# A minibinder against a Streptomyces SUKH-4 immunity protein

The target is a SUKH-4 immunity protein from Streptomyces, possibly a single domain of it, and the starting design is a 68-residue helical minibinder.

Target: MKYSVSADDIINLFGVQGIVFFPREEPGDASDKSPSIHFLHEVGLPHDDVFLSRIDATDPGQDSVLLGETLTRQQRPYPPAAEKWLVLGYFLDSILALDPANGQVYAFPEGTNRHLLMHRNVESLVHALCALQNFQLARESVEDKDAFAEEMRSKIERFDDNPFADPISEWNIIYEEIIEGTW

Starting design: MSRELEKRVEFFKKRLEEAKTDRERLLIGQRFFKILSKEEIREVIRANPELVEKYPVLKAYLKEIGLL

In silico complex, binder last:
Amino acid sequence: MKYSVSADDIINLFGVQGIVFFPREEPGDASDKSPSIHFLHEVGLPHDDVFLSRIDATDPGQDSVLLGETLTRQQRPYPPAAEKWLVLGYFLDSILALDPANGQVYAFPEGTNRHLLMHRNVESLVHALCALQNFQLARESVEDKDAFAEEMRSKIERFDDNPFADPISEWNIIYEEIIEGTW
Amino acid sequence: MSRELEKRVEFFKKRLEEAKTDRERLLIGQRFFKILSKEEIREVIRANPELVEKYPVLKAYLKEIGLL
Repeated sequence: MKYSVSADDIINLFGVQGIVFFPREEPGDASDKSPSIHFLHEVGLPHDDVFLSRIDATDPGQDSVLLGETLTRQQRPYPPAAEKWLVLGYFLDSILALDPANGQVYAFPEGTNRHLLMHRNVESLVHALCALQNFQLARESVEDKDAFAEEMRSKIERFDDNPFADPISEWNIIYEEIIEGTW
Repeated sequence: MSRELEKRVEFFKKRLEEAKTDRERLLIGQRFFKILSKEEIREVIRANPELVEKYPVLKAYLKEIGLL
């Protein structure tokens, strides 16, 4: 299966230091049971100052970073059903977590007990992060910056209508800051 | 300051007021200052001295990058 984004696309946009790989430990292990898990193994995640996906490897007992453990260390509540969701990284002020049962990506913003469905799967998340990076790299060379920002948002929404659905989503914050000129 | 920069600064101030943590304010400041030249940053701070008086994390960041 060919995804909308490849590892090479991520490297071209974020540099060789801006990709995080998720190698399989054993052939045919449980990592292939979900399209989102399959995406992580085949493609990976970008990493930069917007989305911090490179988890500190100084804790070798943390092969997968569980949301419940992470929020407990931060003294934050979480729904019991989310205890074993996998932390993908930090998107601005939100922890992004993958529900392995259905491959959906949720956001847990700092400073609130609310959480939201942000992306239908990991492919949608990476597609959107790549769209934002394309915008950032090209914005100074375009004539109509507002139209270019609207095009970026449209690419993200056409792929997945979740990212902008909730007003507290980081995607809405990013878009408003772009339009208002503070991003 | 230009009218465009003044408008950006007013929205920036609004975001800083809405933020709930110093980490949020630092990230907001870093994003904004990254798109400005050093001269523009100095102009913003000169015209809006309360930014560094109200928000210690912004003052610390500006010192770290050599603008205070």

The design rests on an acidic surface. From binder helix 1, Arg8, Phe11 and Arg15 meet the target between Ile173 and Thr182. From helix 2, Arg31, Phe32 and Ile35 cover target Glu177, Thr182 and Trp183, while Lys34 pairs with target Asp49. Near the connecting loop, binder Thr21, Arg23 and Glu24 face target Asp93 and Glu110.

Every structure and outcome here comes from a structural model, and none has been checked by experiment. Each trial makes one substitution in the reference, meaning the best design so far.

## Helices 1 and 2

Trial 1. What happens when p.Lys7Arg exchanges one positive side chain for another in helix 1?

Prediction: The complex is greatly stabilized. Lys7 only grazes target Glu180, whereas Arg7 forms a salt bridge with it and a hydrogen bond to its backbone. Arginine's broad guanidinium group can donate in several directions, which probably lets it engage both. This variant becomes the reference.

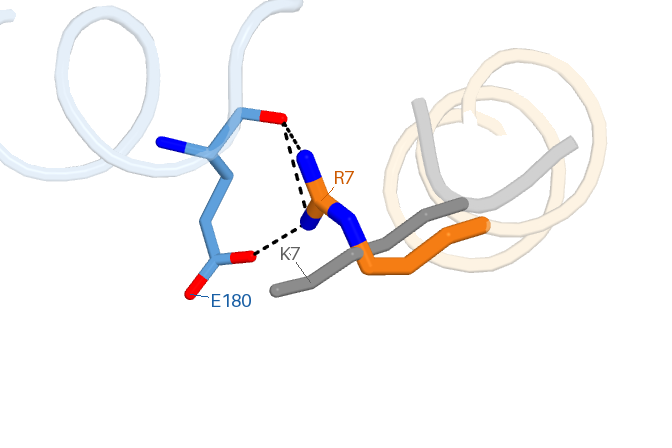
The p.Lys7Arg substitution beside target Glu180, with the old side chain gray, the new one orange and target residues blue. Here and below, any dashes link polar atoms that lie close in one sampled model; some don't hold up in repeat predictions, and the text doesn't count them.

Trial 2. How does p.Glu24Asp, a shorter acid in helix 2, compare?

Prediction: It strongly destabilizes the complex. Glu24 lies against target Asp93 despite their like charges, and with aspartate the binder has no reliable placement. The charge is unchanged, and the contacts do not explain the loss. Glu24 stays.

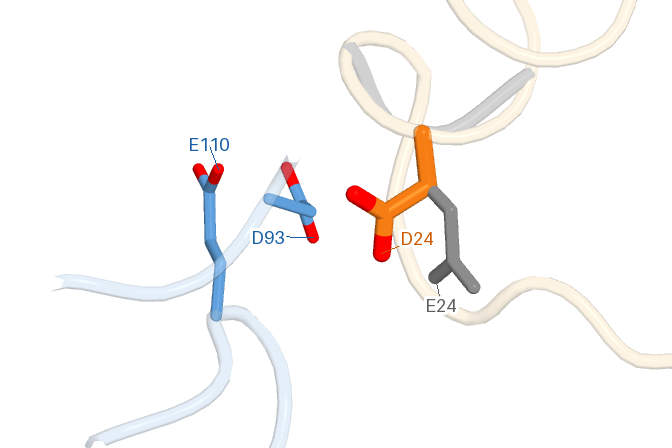
The p.Glu24Asp variant laid onto the reference pose, with target Asp93 and Glu110.

Trial 3. Can methionine stand in for a helix 2 aromatic ring, as in p.Phe32Met?

Prediction: A large loss of stability follows. Phe32 rests on target Thr182, but the variant's position is uncertain. A flexible chain may be a poor replacement for a rigid, flat surface, so Phe32 is kept.

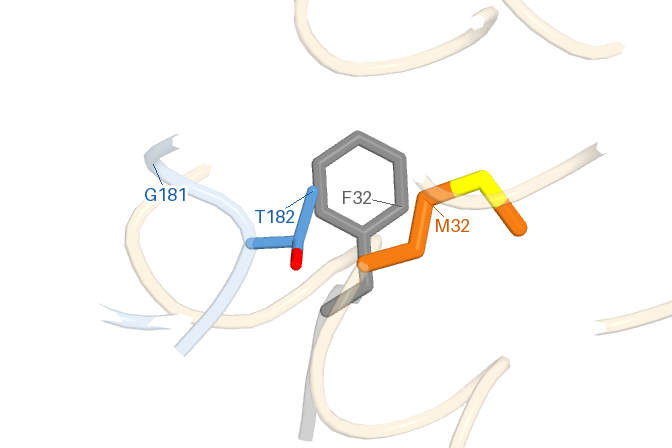
The p.Phe32Met variant overlaid on the reference pose, with target Gly181 and Thr182.

Trial 4. What does p.Phe11Ser do by placing a small polar group in helix 1?

Prediction: The complex is severely destabilized. Phe11 lies across target Glu176, Glu177, Glu180 and Thr182, while the serine variant has no dependable pose. Serine presumably cannot cover that surface, and the reference stands.

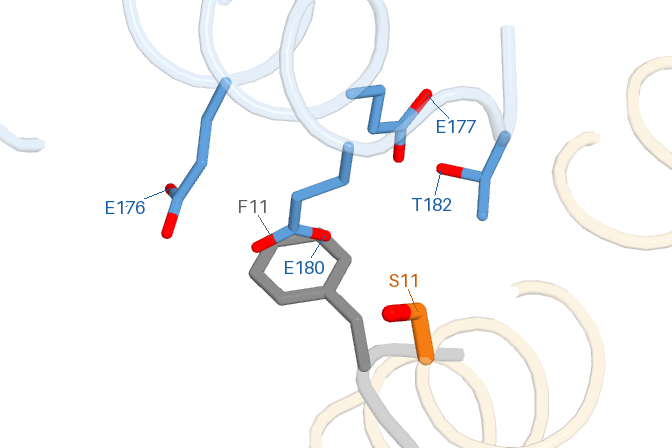
The p.Phe11Ser substitution among target Glu176, Glu177, Glu180 and Thr182.

## The connecting loop and helix 1

Trial 5. What comes of trimming a loop side chain with p.Lys20Ala?

Prediction: This destabilizes the complex. Lysine and alanine both merely brush target Gly111, so the contacts offer no explanation. Losing a positive charge near an acidic surface may be the cost. Lys20 remains.

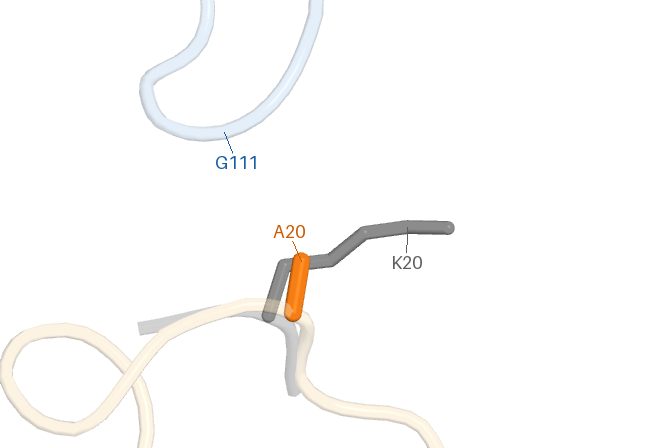
The p.Lys20Ala substitution next to target Gly111.

Trial 6. How does a hydrophobic replacement, p.Phe11Leu, fare?

Prediction: Stability falls sharply. The ring's contacts with the target's glutamates and Thr182 give way to an unresolved pose. Taken with serine, this suggests that the size and flatness of Phe11 matter as well as its hydrophobicity. It is retained.

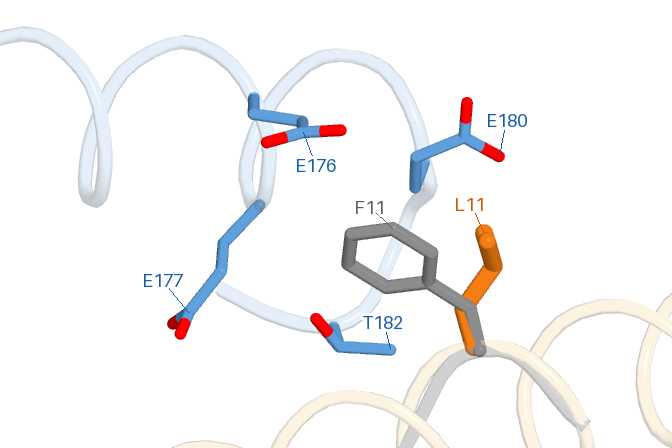
The p.Phe11Leu variant laid onto the reference pose, with target Glu176, Glu177, Glu180 and Thr182.

Trial 7. What if p.Arg7Ile puts a branched hydrocarbon opposite target Glu180?

Prediction: The complex becomes much less stable. Isoleucine can supply neither Arg7's salt bridge nor its hydrogen bond to the Glu180 backbone, a likely reason why no clear pose emerges. The reference is unchanged.

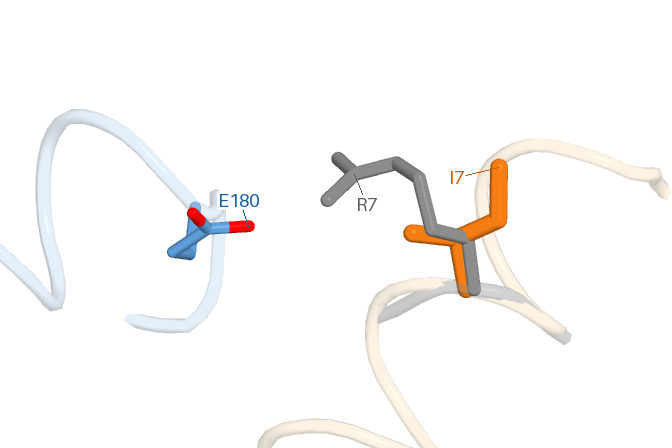
The p.Arg7Ile variant superposed on the reference pose, with target Glu180.

Trial 8. And p.Arg7Tyr, which offers a ring and a hydroxyl?

Prediction: It also destabilizes the complex heavily, leaving the binder's placement in doubt. Tyrosine can donate a hydrogen bond but has no charge to pair with target Glu180. Given the results for lysine and isoleucine, this site seems to reward charge and guanidinium geometry together. Arg7 stays.

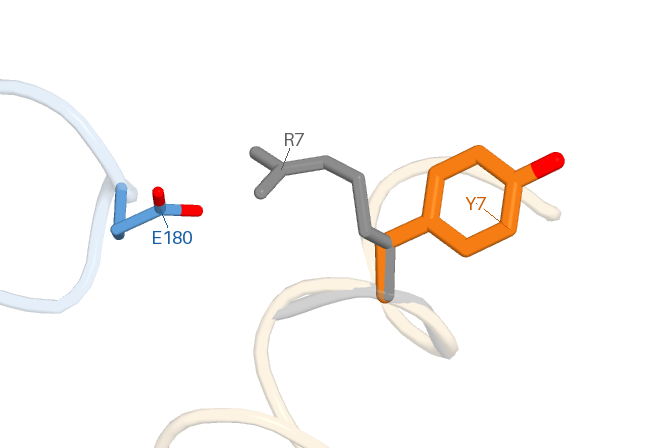
The p.Arg7Tyr variant laid onto the reference pose, with target Glu180.

## Along helix 2

Trial 9. How does the complex respond to p.Ile35Pro?

Prediction: It is greatly destabilized. Ile35 nestles against target Thr182 and Trp183, and the proline variant cannot be placed with confidence. Proline lacks a backbone NH, so it may distort the helix as well as lose the packing. Ile35 is kept.

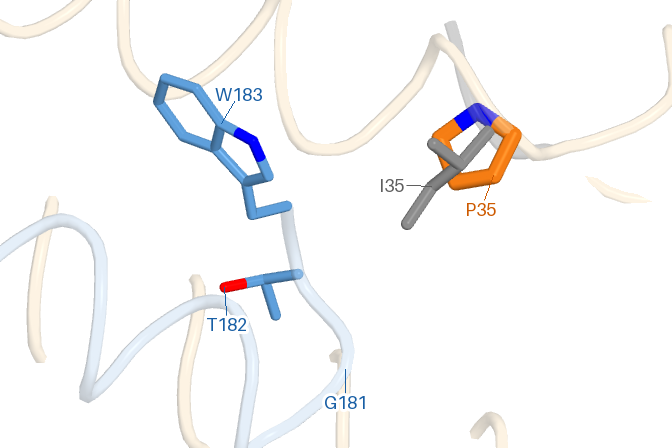
The p.Ile35Pro variant overlaid on the reference pose, with target Gly181, Thr182 and Trp183.

Trial 10. What is the effect of p.Arg31Gln, which is polar but neutral?

Prediction: The substitution costs a great deal of stability. Arg31 lies against target Glu177 and Trp183 and forms a salt bridge with the glutamate. Shorter and uncharged, glutamine probably cannot do both jobs, and its pose is unreliable. The reference holds.

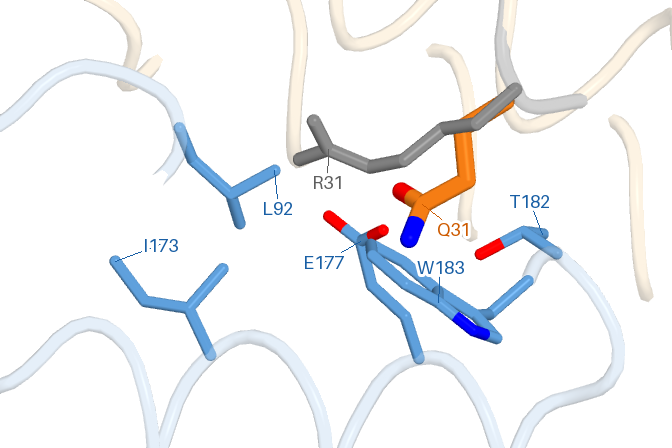
The p.Arg31Gln variant laid onto the reference pose, with target Leu92, Ile173, Glu177, Thr182 and Trp183.

Trial 11. What about p.Arg23Met, a long side chain without a charge?

Prediction: Strong destabilization results. Arg23 makes salt bridges with target Asp93 and Glu110, whereas the methionine variant has no well-defined position. Those acids are presumably left without their partner, and Arg23 remains.

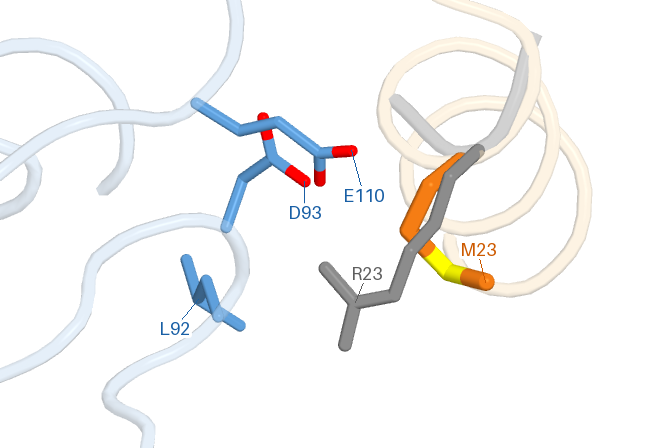
The p.Arg23Met variant superposed on the reference pose, with target Leu92, Asp93 and Glu110.

Trial 12. What changes when p.Ile28Lys exchanges a hydrophobic residue for a charged one?

Prediction: The complex is stabilized. Ile28 scarcely reaches target Glu177, but Lys28 forms a salt bridge with it, the likely source of the gain. Binder Arg23 also loses its salt bridge with target Glu110 and gains a hydrogen bond to the backbone of target Leu92. Lys28 joins Arg7 in the new reference.

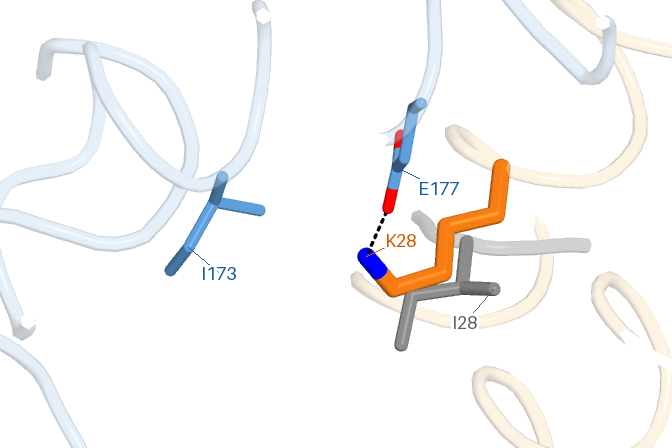
The p.Ile28Lys substitution near target Ile173 and Glu177.

Trial 13. How does an aromatic residue do there, with p.Lys28Tyr?

Prediction: It destabilizes the complex by a wide margin. Tyrosine cannot keep the salt bridge to target Glu177, and the pose becomes uncertain. Uncharged isoleucine does allow a pose, so the ring's bulk may add to the cost. Lys28 stays.

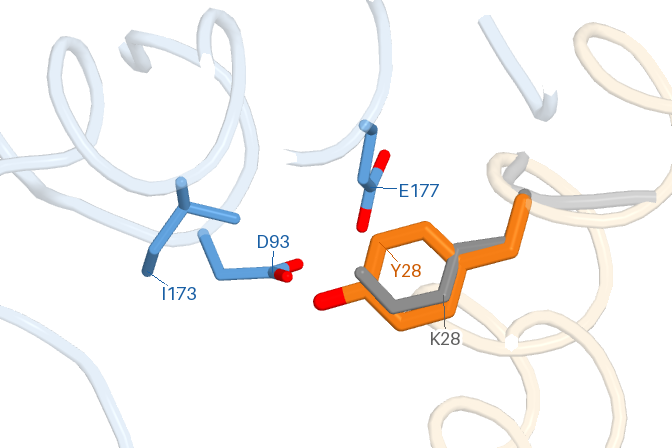
The p.Lys28Tyr variant laid onto the reference pose, with target Asp93, Ile173 and Glu177.

Trial 14. What does p.Glu24Asp do in the present reference?

Prediction: This time it stabilizes the complex. Like glutamate, Asp24 sits against the like-charged target Asp93, so the gains appear elsewhere. Binder Thr21 hydrogen-bonds to Asp93, binder Leu27 settles on target Leu92, and binder Arg15 packs against target Glu176. The shorter acid may let its neighbours approach more closely.

Only Lys28 distinguishes this background from that of trial 2, so the effect appears to depend on it, though the contacts do not show why. Asp24 enters the reference.

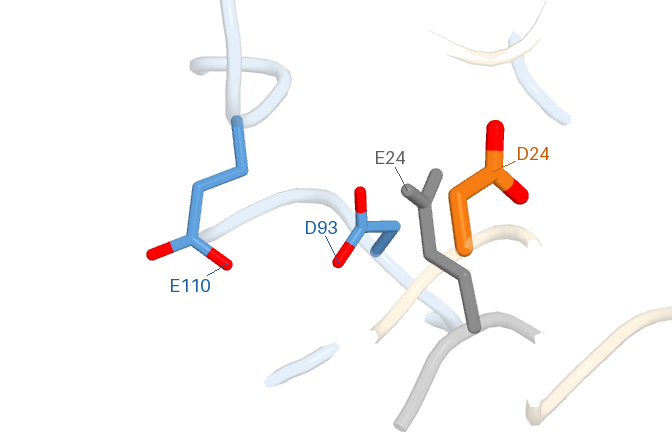
The p.Glu24Asp substitution beside target Asp93 and Glu110.

## The loop and helix 5

Trial 15. How does the loop take a hydrophobic side chain, through p.Lys20Leu?

Prediction: The complex is far less stable. Lys20 now rests on target Gly111, and with leucine the binder has no trustworthy pose. Alanine and leucine both remove the charge, which suggests that it matters even without a salt bridge. Lys20 is retained.

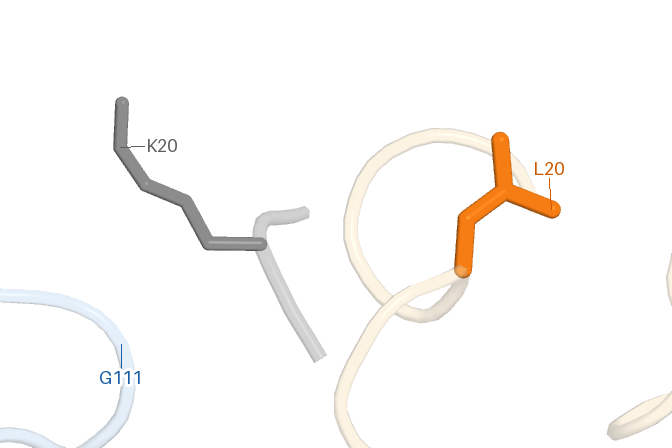
The p.Lys20Leu variant overlaid on the reference pose, with target Gly111.

Trial 16. What does a charge reversal in helix 5, p.Glu64Lys, bring?

Prediction: It greatly destabilizes the complex. Glu64 has no lasting contact with the target, yet the variant's placement is uncertain. The interface contacts cannot account for this, although an effect on the binder's own fold is possible. Glu64 stays.

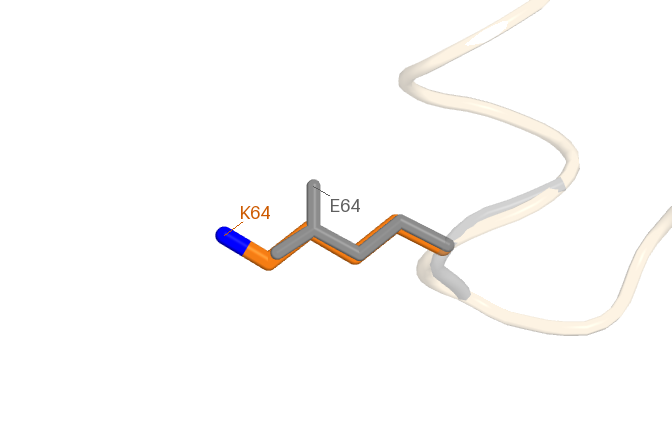
The p.Glu64Lys variant laid onto the reference pose, with no target residue close enough to be drawn.

## What this target wants

The best design is the one from trial 14, carrying p.Lys7Arg, p.Glu24Asp and p.Ile28Lys. It is predicted to form a far more stable complex than the starting design, with a confidently modelled interface.

Final design: MSRELERRVEFFKKRLEEAKTDRDRLLKGQRFFKILSKEEIREVIRANPELVEKYPVLKAYLKEIGLL

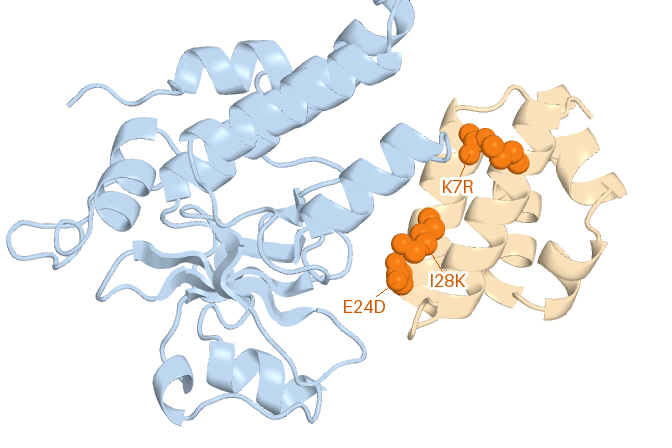
The whole final complex, with the target pale blue, the binder pale orange and the side chains that differ from the start as orange spheres.

The predictions favor positive side chains that reach the target's acids: binder Arg7 at Glu180, Arg23 at Asp93 and Lys28 at Glu177. Binder Arg15 pairs with target Glu176 and Glu177, and Lys34 with target Asp49, though neither is varied here. Arginine is also preferred at binder position 31, where it ends up against target Trp183 without its earlier salt bridge, and lysine is preferred at position 20.

They also favor substantial hydrophobic side chains around target Thr182 and Trp183, with aromatic rings at binder positions 11 and 32 and isoleucine at 35. At position 24, aspartate is favored with Lys28 and glutamate with Ile28, so the two sites are best judged together.

The changes they disfavor are neutralizing the positive residues tested, replacing the rings with smaller or more flexible groups, putting proline at binder position 35, and reversing the charge of binder Glu64, even though it lies outside the interface.